Target, a bacterial isochorismatase family protein: MSTPLWFAVVANRVSRHAHARLDGHLRERGVRRLAICGVMSEMCVAAARGALARGYGVVLPHTAHATYCVPAGPGPSRAVPAALAARVAEWPLGDDVEVVADPDAVPFRPR

Starting design, a 92-residue minibinder: MKKYSSDEKKARKLFKSVAKFKNKIEKINYTGNPPKISKKEWKELLKKAKEVIEYDDDDGEVVFEIAGKQNFPASSKKVKIKYDVVFIFRID

Here is the predicted structure of the unmutated complex.
């Protein structure tokens, strides 16, 4: 089998050990661009920002991240439906991350 | 070419599985209650994820980790997050 095209790694709460090992593996292989998906949307965004800070390009499929409803917060703040919370999580990425409409738009490259 | 297409196809299937999972989670609940997700559905998502992971394991230490419980500090009530997983793929 030729060089693997991609890795799937479960990232949580910015685990330093998992990030360091993944970053090392990706650098050794000359990887410059990543796609991120999963649950929760907020953690996908955190992973995306960590990857951006390390110099990777990032693609985020809009339909491949999700989160839970945000419960009512302190004071008069109201609960936020899950779909709105997922959208709000991704929009501040602006032009820093390529948010693509769906999984078929992820630009995998041949090796 | 054949191997590349197979790996890409598996990755896209996982993305679509997450999208199906997303639709279930995102049923509107104005009270903030999370939808119930069965242990079986979660395990099926993780199984599909493992089918996509094909990497050289230079030391056997790349570990598939699942996020556990999480509390959000901006809430007047703590919310347990039972299932939380992020997948990261190389695309070049």

In the starting model, the binder's C-terminal strand, residues 84 to 90, ran between two target strands and formed backbone hydrogen bonds with both. The binder's first helix lay across a largely nonpolar target surface, from Phe108, Val106 and Pro103 past Cys37 and Ala64 to Tyr68. All structures here were generated by computation, and the effects on binding were predicted by scoring those interfaces, not measured. Each candidate carried mutations in the binder and was compared with its parent, the best design up to that point.

The first candidate, S38V in the second helix, ranked far better than the starting design. Ser38 had made no stable contact with the target, whereas Val38 rested against the target's Tyr68. The binder's Phe21 also gained contacts with target Ala66 and Tyr68, and its Tyr30 left target Pro81 to hydrogen-bond with the backbone of Cys69. Replacing a small polar side chain with a branched nonpolar one probably completed a hydrophobic cluster around the Tyr68 ring. This candidate became the parent.

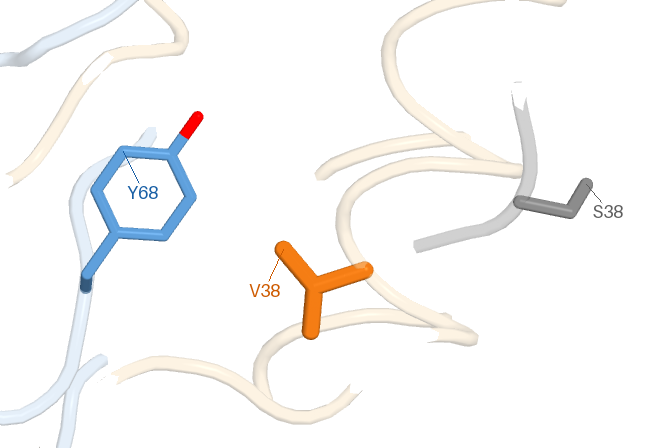
S38V beside target Tyr68, with the old binder laid onto the new pose; the old side chain is gray, the new one orange and the target's residues blue. Only one of the repeated predictions is pictured each time, with dashes for its possible hydrogen bonds; the description keeps to bonds found in a majority of the models.

Y4R, near the start of the first helix, left predicted affinity about where it was. Tyrosine and arginine both lay against the target's Pro110, so that contact apparently did not need a ring. New contacts elsewhere, including a backbone hydrogen bond between binder Arg90 and target Leu5, brought no clear benefit, and the parent was kept.

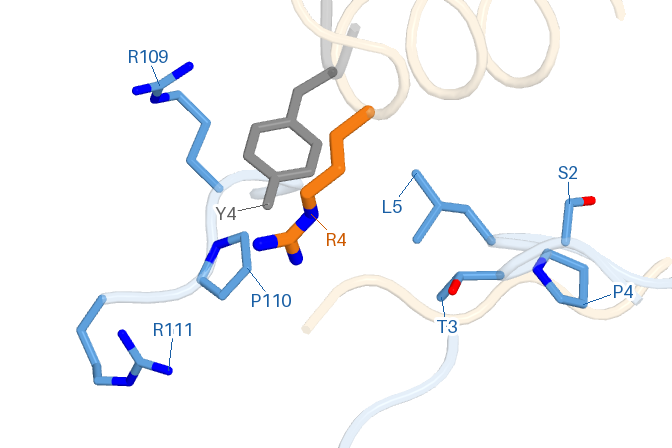
Y4R with the target's Leu5, Arg109, Pro110 and Arg111.

Y4R/D84S, which added a change at the start of the binder's strand, gave a predicted gain. Asp84 had rested against target Val39, while Ser84 hydrogen-bonded to the backbone of Val39 and Met40. The pose shifted, and Arg4 had no lasting target contact. Since Y4R alone had been neutral, the serine was the likelier contributor, though the two may have acted together. Both joined S38V in the new parent.

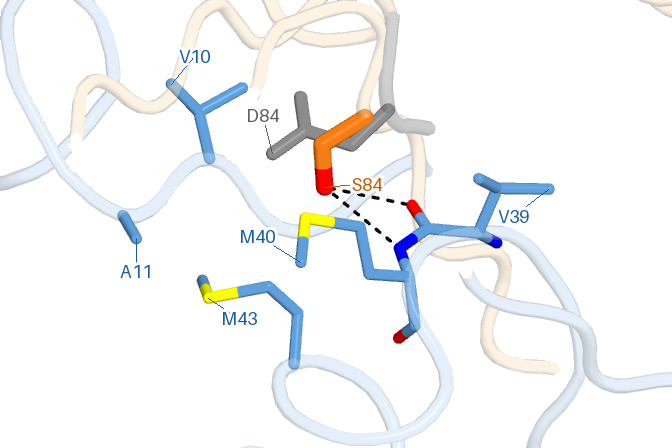
D84S among target residues Val10, Ala11, Val39, Met40 and Met43.

I53L/S84D, a second-helix mutation paired with a return to aspartate, ranked about level with the parent. Leu53 met the target's Trp6 as isoleucine had. Asp84 gave up the serine's hydrogen bonds but found the backbone of target Asn12, which may have compensated. The result cautioned against treating serine as essential here, and the parent stayed as it was.

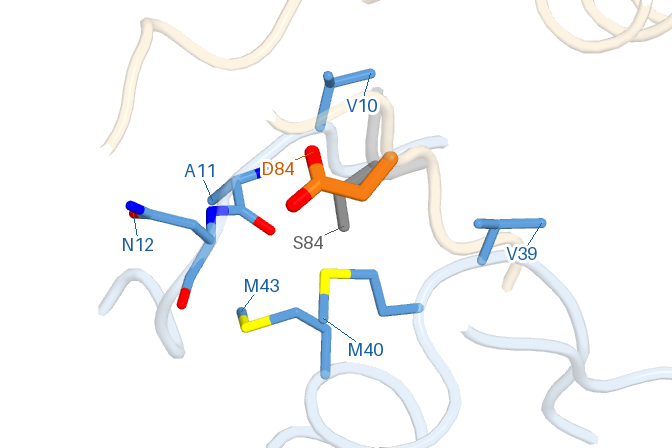
S84D near the target's Asn12, Val39 and Met40.

F15M/V85F, in the first helix and the strand, was predicted to bind about as well as the parent. Phe15 had touched the target's Cys37, Pro61, Ala64, Pro103, Val106 and Phe108. Methionine kept all but Pro61 and Ala64, and the binder's Lys16 gained a salt bridge with target Asp104. Residue 85 held target Val39 through its backbone, a bond that either side chain allowed. Neither mutation was carried forward.

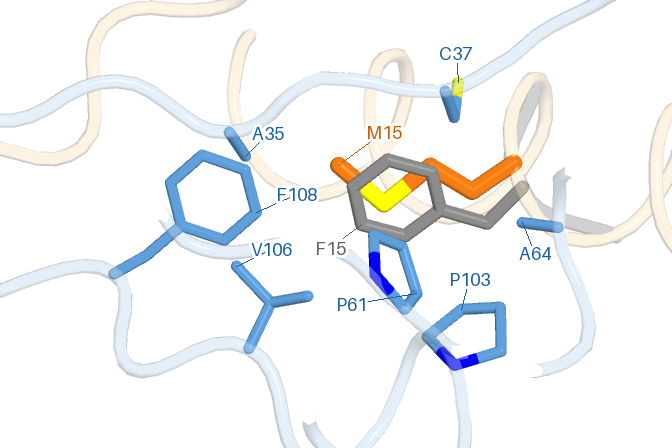
F15M with target Cys37, Pro61, Ala64, Pro103, Val106 and Phe108.

With R12F/F72N, in the first helix and a loop, the modelled interface deteriorated. Arg12 had donated hydrogen bonds to the target backbone at Pro103, Asp104 and Val106 and formed a salt bridge with Asp104. Phenylalanine could lie on the same surface but supplied none of that polar bonding. Asn72 also lost the contact that Phe72 had made with target Gly75. Removing the arginine looked the more costly change, although it was never tested alone.

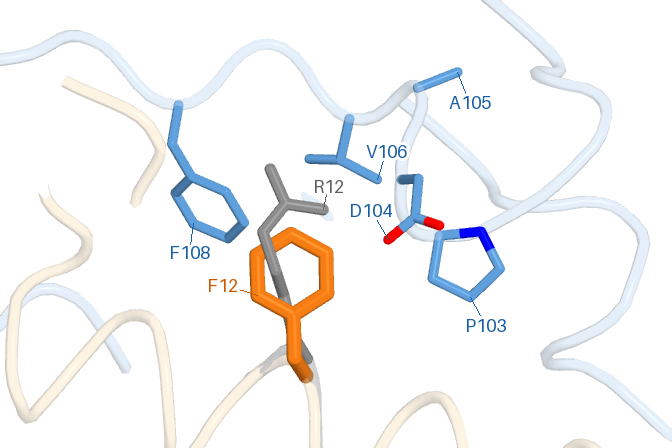
R12F beside the target's Pro103, Asp104, Val106 and Phe108.

F15M by itself produced no clear change in ranking. Met15 again let go of target Pro61 and Ala64 while holding the rest of the patch, and the salt bridge from binder Lys16 to target Asp104 reappeared in a shifted pose. A large, flexible hydrophobic residue seemed an adequate substitute for the ring, but the parent retained Phe15.

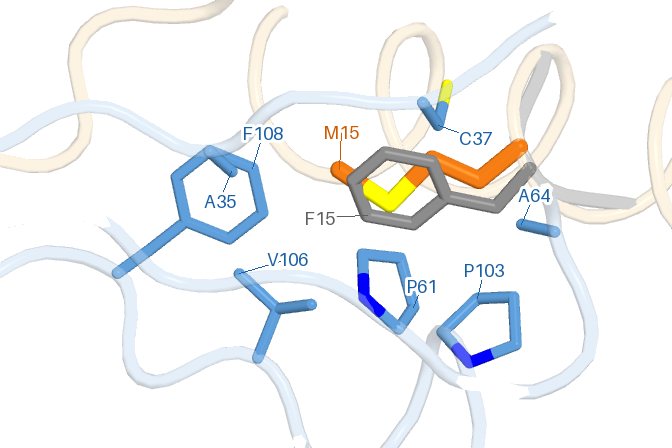
F15M against the target surface formed by Cys37, Pro61, Ala64, Pro103, Val106 and Phe108.

E26M, toward the end of the first helix, lowered predicted affinity. Glu26 had lain against the target's Ala82 and Ala83, and methionine reached only Ala83. The binder's Phe21 also came away from target Tyr68, which may have outweighed the new contacts of binder Lys22 with target His62 and His65. Facing alanines was evidently not reason enough to make this position hydrophobic.

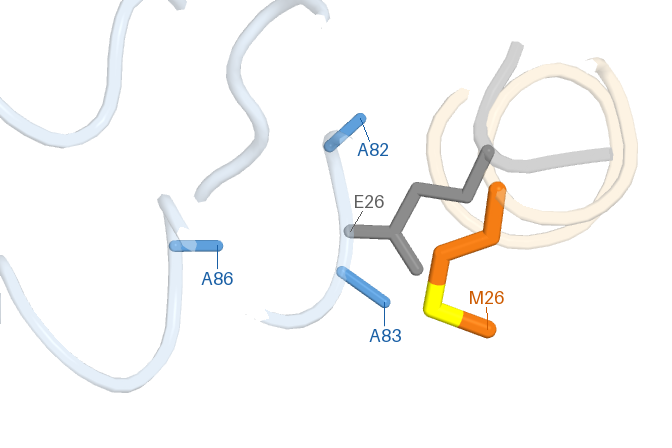
E26M opposite target Ala82, Ala83 and Ala86.

F72I/V86W, in a loop and the strand, brought neither a predicted gain nor a loss. Val86 had touched target Met43 and Cys44 and made a backbone hydrogen bond with Val9. In a shifted pose, tryptophan spread over target Val10, Gly38, Met43 and Ala47 but lacked that bond, while Ile72 lost touch with target Gly75. The added packing may simply have balanced the losses, and the candidate was set aside.

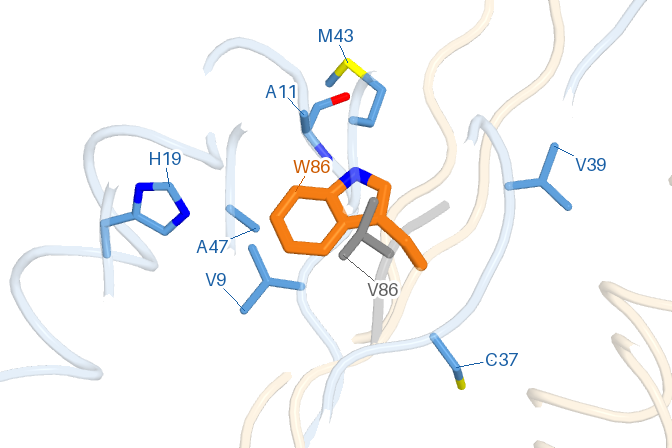
V86W among the target's Val9, His19, Val39, Met43 and Ala47.

F15K, in the first helix, ranked far worse. The binder could not be placed on the target with any confidence, so there were no reliable new contacts to read. The old ones suggested a cause: Phe15 had occupied a nonpolar patch that included target Cys37, Val106 and Phe108. Methionine had been tolerated there, but lysine, though similarly flexible, carries a charge that is costly to remove from water.

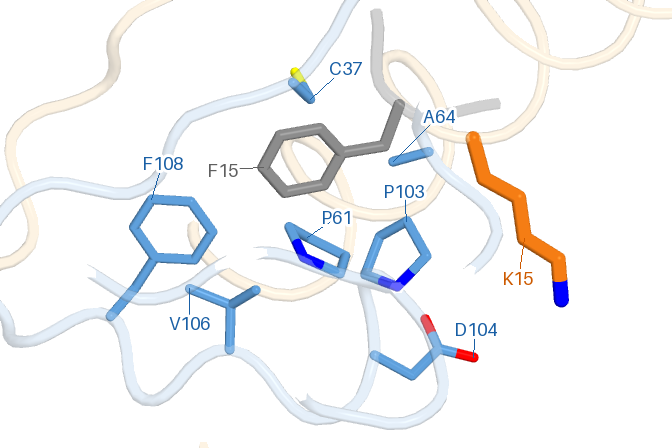
F15K with target Cys37, Pro61, Ala64, Pro103, Asp104, Val106 and Phe108.

A11R, one helical turn earlier, gave a predicted loss. Arginine still touched the target's Phe108, as alanine had, but the pose moved. Binder Val86 lost its backbone bond to target Val9, and binder Phe21 and Phe87 parted from target Tyr68 and Ala8, respectively. A small residue here probably let the helix sit close without disturbing distant contacts.

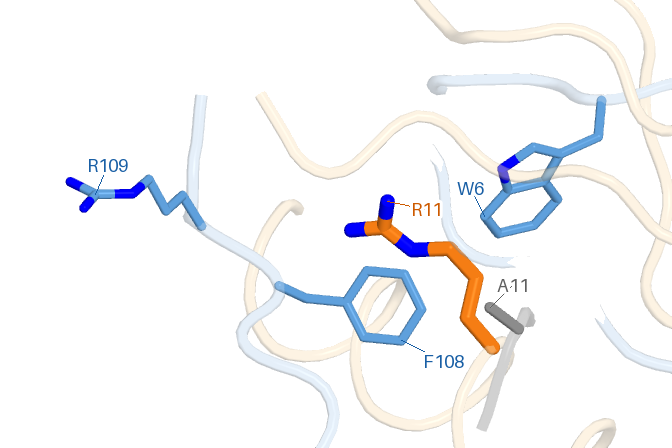
A11R near the target's Trp6, Phe108 and Arg109.

After V86Y, in the strand, predicted affinity was essentially unchanged. Tyrosine kept the valine's contacts with target Met43 and Cys44, added Gly38 and Ala47, and hydrogen-bonded to the target's His19. As with tryptophan, however, the backbone bond to target Val9 disappeared. There seemed to be room for an aromatic ring but no net reward, and Val86 stayed.

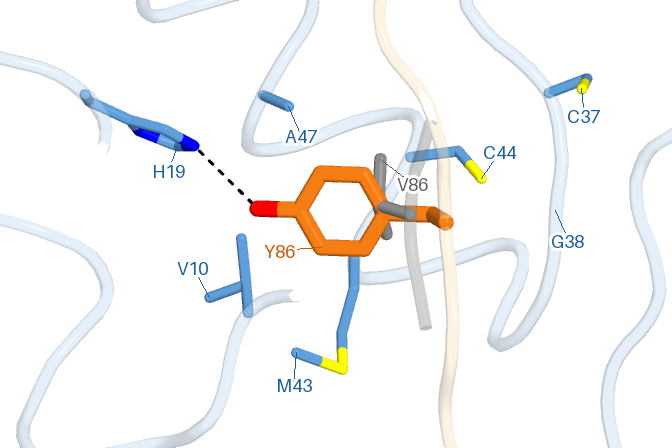
V86Y with target His19, Gly38, Met43, Cys44 and Ala47.

Y30H, in the loop after the first helix, was predicted to bind worse. Tyr30 had both leaned on target Cys69 and hydrogen-bonded to its backbone. Histidine made no persistent contact, perhaps because it was too short to span the gap. The pose shifted, and new salt bridges from binder Glu8 and Lys16 to target Arg109 and Asp104 did not make up the difference.

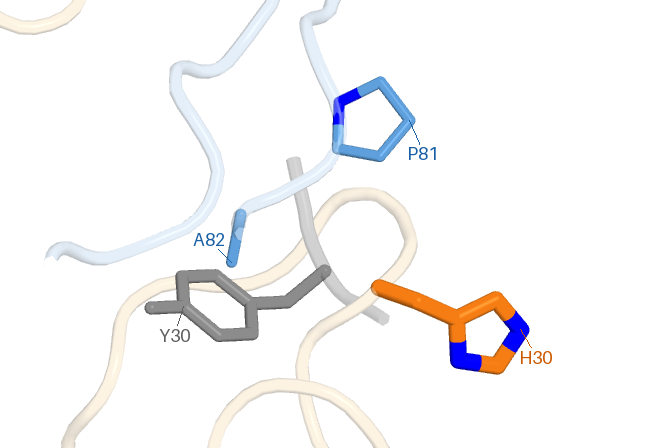
Y30H near target Pro81 and Ala82, with the old binder laid onto the new pose.

V38Y/I53K, both in the second helix, led to a large predicted loss. Val38 had touched the target's Tyr68 and Ile53 its Trp6, and neither replacement held a target contact. As the pose changed, binder Phe21 also left target Ala66. Tyrosine may have been too bulky for the cluster around Tyr68, and lysine a poor substitute for a nonpolar side chain, but their effects could not be separated.

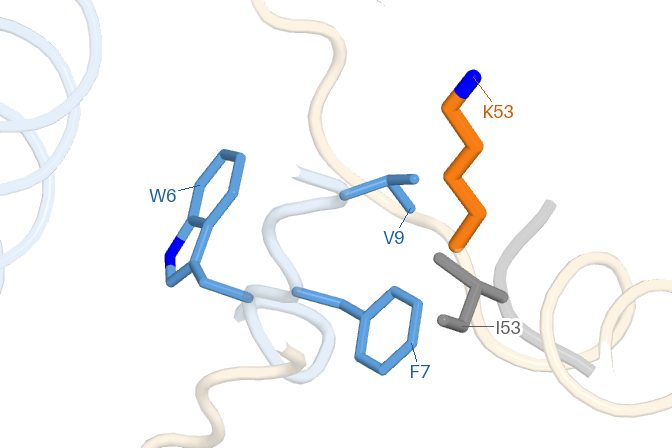
I53K beside the target's Trp6, Phe7 and Val9.

I53L alone ranked about the same as the parent. Where isoleucine had rested on target Trp6, leucine only grazed Phe7, and the binder's Phe72 picked up target Met40. The exact shape of this second-helix residue appeared to matter little between these two hydrophobic choices, and Ile53 was retained.

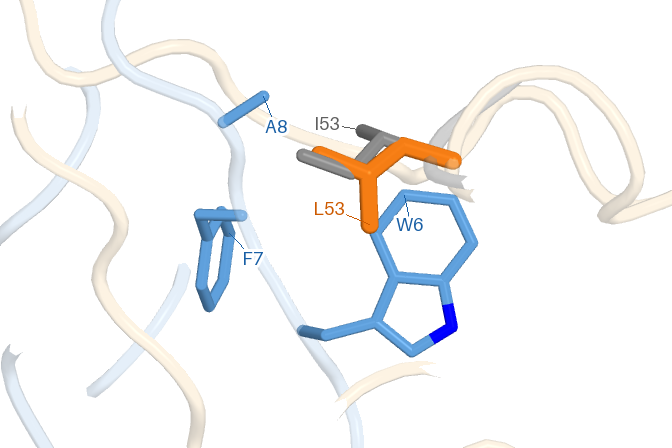
I53L with target Trp6, Phe7 and Ala8.

With K3T/D92Y, at opposite ends of the binder, predicted affinity fell. Residue 3 had no regular target partner in either form. Tyr92 still hydrogen-bonded to the backbone of target Arg32 and Arg33, but the bond that Asp92 had made to Arg111 was gone. In the shifted pose, binder Ile91 lost its contact with target Pro107 and its backbone bond to Arg109. A small acidic residue plausibly suited this arginine-rich corner better, though a contribution from K3T could not be excluded.

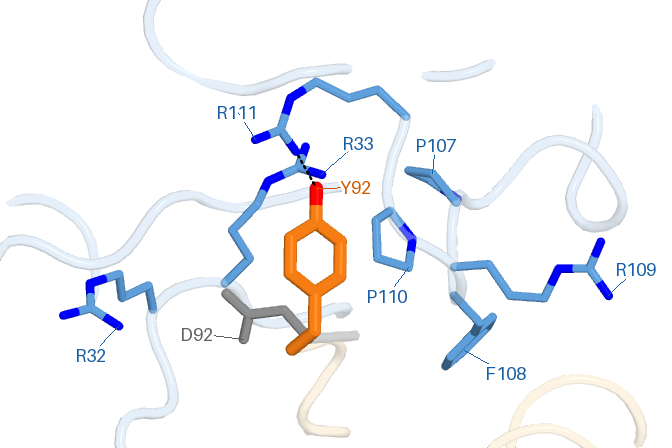
D92Y among the target's Arg32, Arg33, Pro107, Arg109, Pro110 and Arg111.

R4K/F21A, both in the first helix, made the modelled interface deteriorate sharply. Neither arginine nor lysine at position 4 engaged the target consistently. Phe21, by contrast, had bridged target Val39, Ala66 and Tyr68, and alanine reached none of them. The binder resettled, with its Ile25 leaving target Tyr68 and its Pro34 and Trp42 contacting the vacated surface. Loss of the ring was the likeliest cause, although F21A was not tried separately.

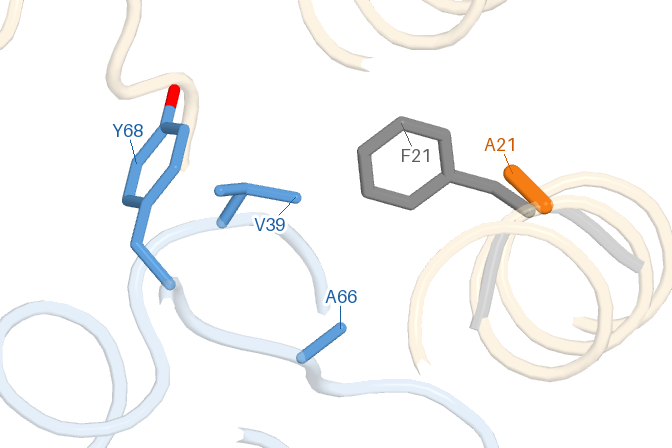
F21A facing target Val39, Ala66 and Tyr68.

V18I/F21W, which enlarged two neighbours on the first helix, ranked worse. Residue 18 kept target Ala64 but exchanged Gly38 for Cys37, and Trp21 touched the same target residues as phenylalanine. The pose nevertheless moved, separating binder Ile25 from target Tyr68 and binder Phe87 from target Ala8. Extra bulk at either position, or both, may have crowded an already snug fit.

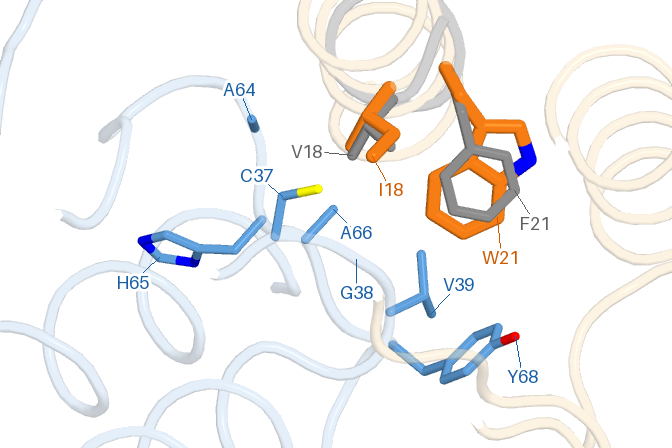
V18I/F21W with the target's Cys37, Gly38, Val39, Ala64, Ala66 and Tyr68.

Y83I/F89L, just before and within the strand, was predicted to bind worse than the parent. Both positions kept their backbone hydrogen bonds, to target Tyr68 and Ala35 respectively, but Leu89 lacked the contact that Phe89 had made with target Trp6. With the pose altered, binder Ile53 also left Trp6, and binder Val86 lost its bond to target Val9. Aromatic packing may have helped seat the strand, but the loss could not be assigned to either mutation alone.

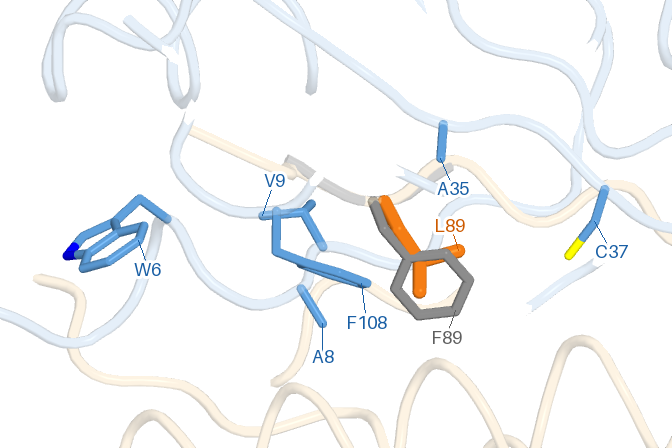
F89L near target Trp6, Ala8, Ala35, Cys37 and Phe108.

The best design overall was the third candidate, which carried Y4R/S38V/D84S. It ranked far better than the starting design, and its interface was predicted with confidence.

Final sequence: MKKRSSDEKKARKLFKSVAKFKNKIEKINYTGNPPKIVKKEWKELLKKAKEVIEYDDDDGEVVFEIAGKQNFPASSKKVKIKYSVVFIFRID

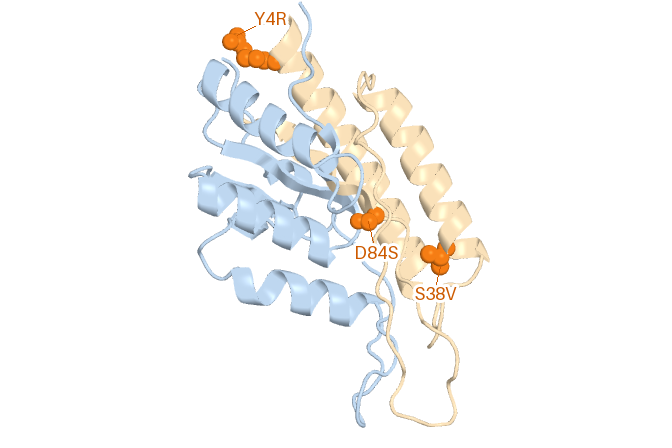
The whole final complex, with the target pale blue, the binder pale orange and the side chains that differ from the start shown as orange spheres.

For this target, the predictions favored a binder whose residues 85 to 91 paired backbone to backbone with the target, backed by a helix with a closely fitted nonpolar face. On that helix, position 15 needed a large hydrophobic side chain, phenylalanine or methionine, and position 11 did better with alanine than arginine. Val18 and Phe21 together outranked a bulkier pair. The clearest predicted gain came from valine at binder position 38, which joined binder Phe21, Ile25 and Ile81 around the target's Tyr68.

Around this core, the predictions favored binder side chains that reached the target's backbone: Tyr30 and, on the evidence of paired mutations, Arg12, Asp92 and more tentatively Ser84. Binder Glu26 and the aromatic pair Tyr83 and Phe89 were also worth keeping, while positions 4, 85 and 86 tolerated other residues and position 53 accepted leucine. The changes to avoid were a charge at position 15, large size changes among the residues surrounding target Tyr68, and trading hydrogen-bonding side chains for hydrophobic bulk.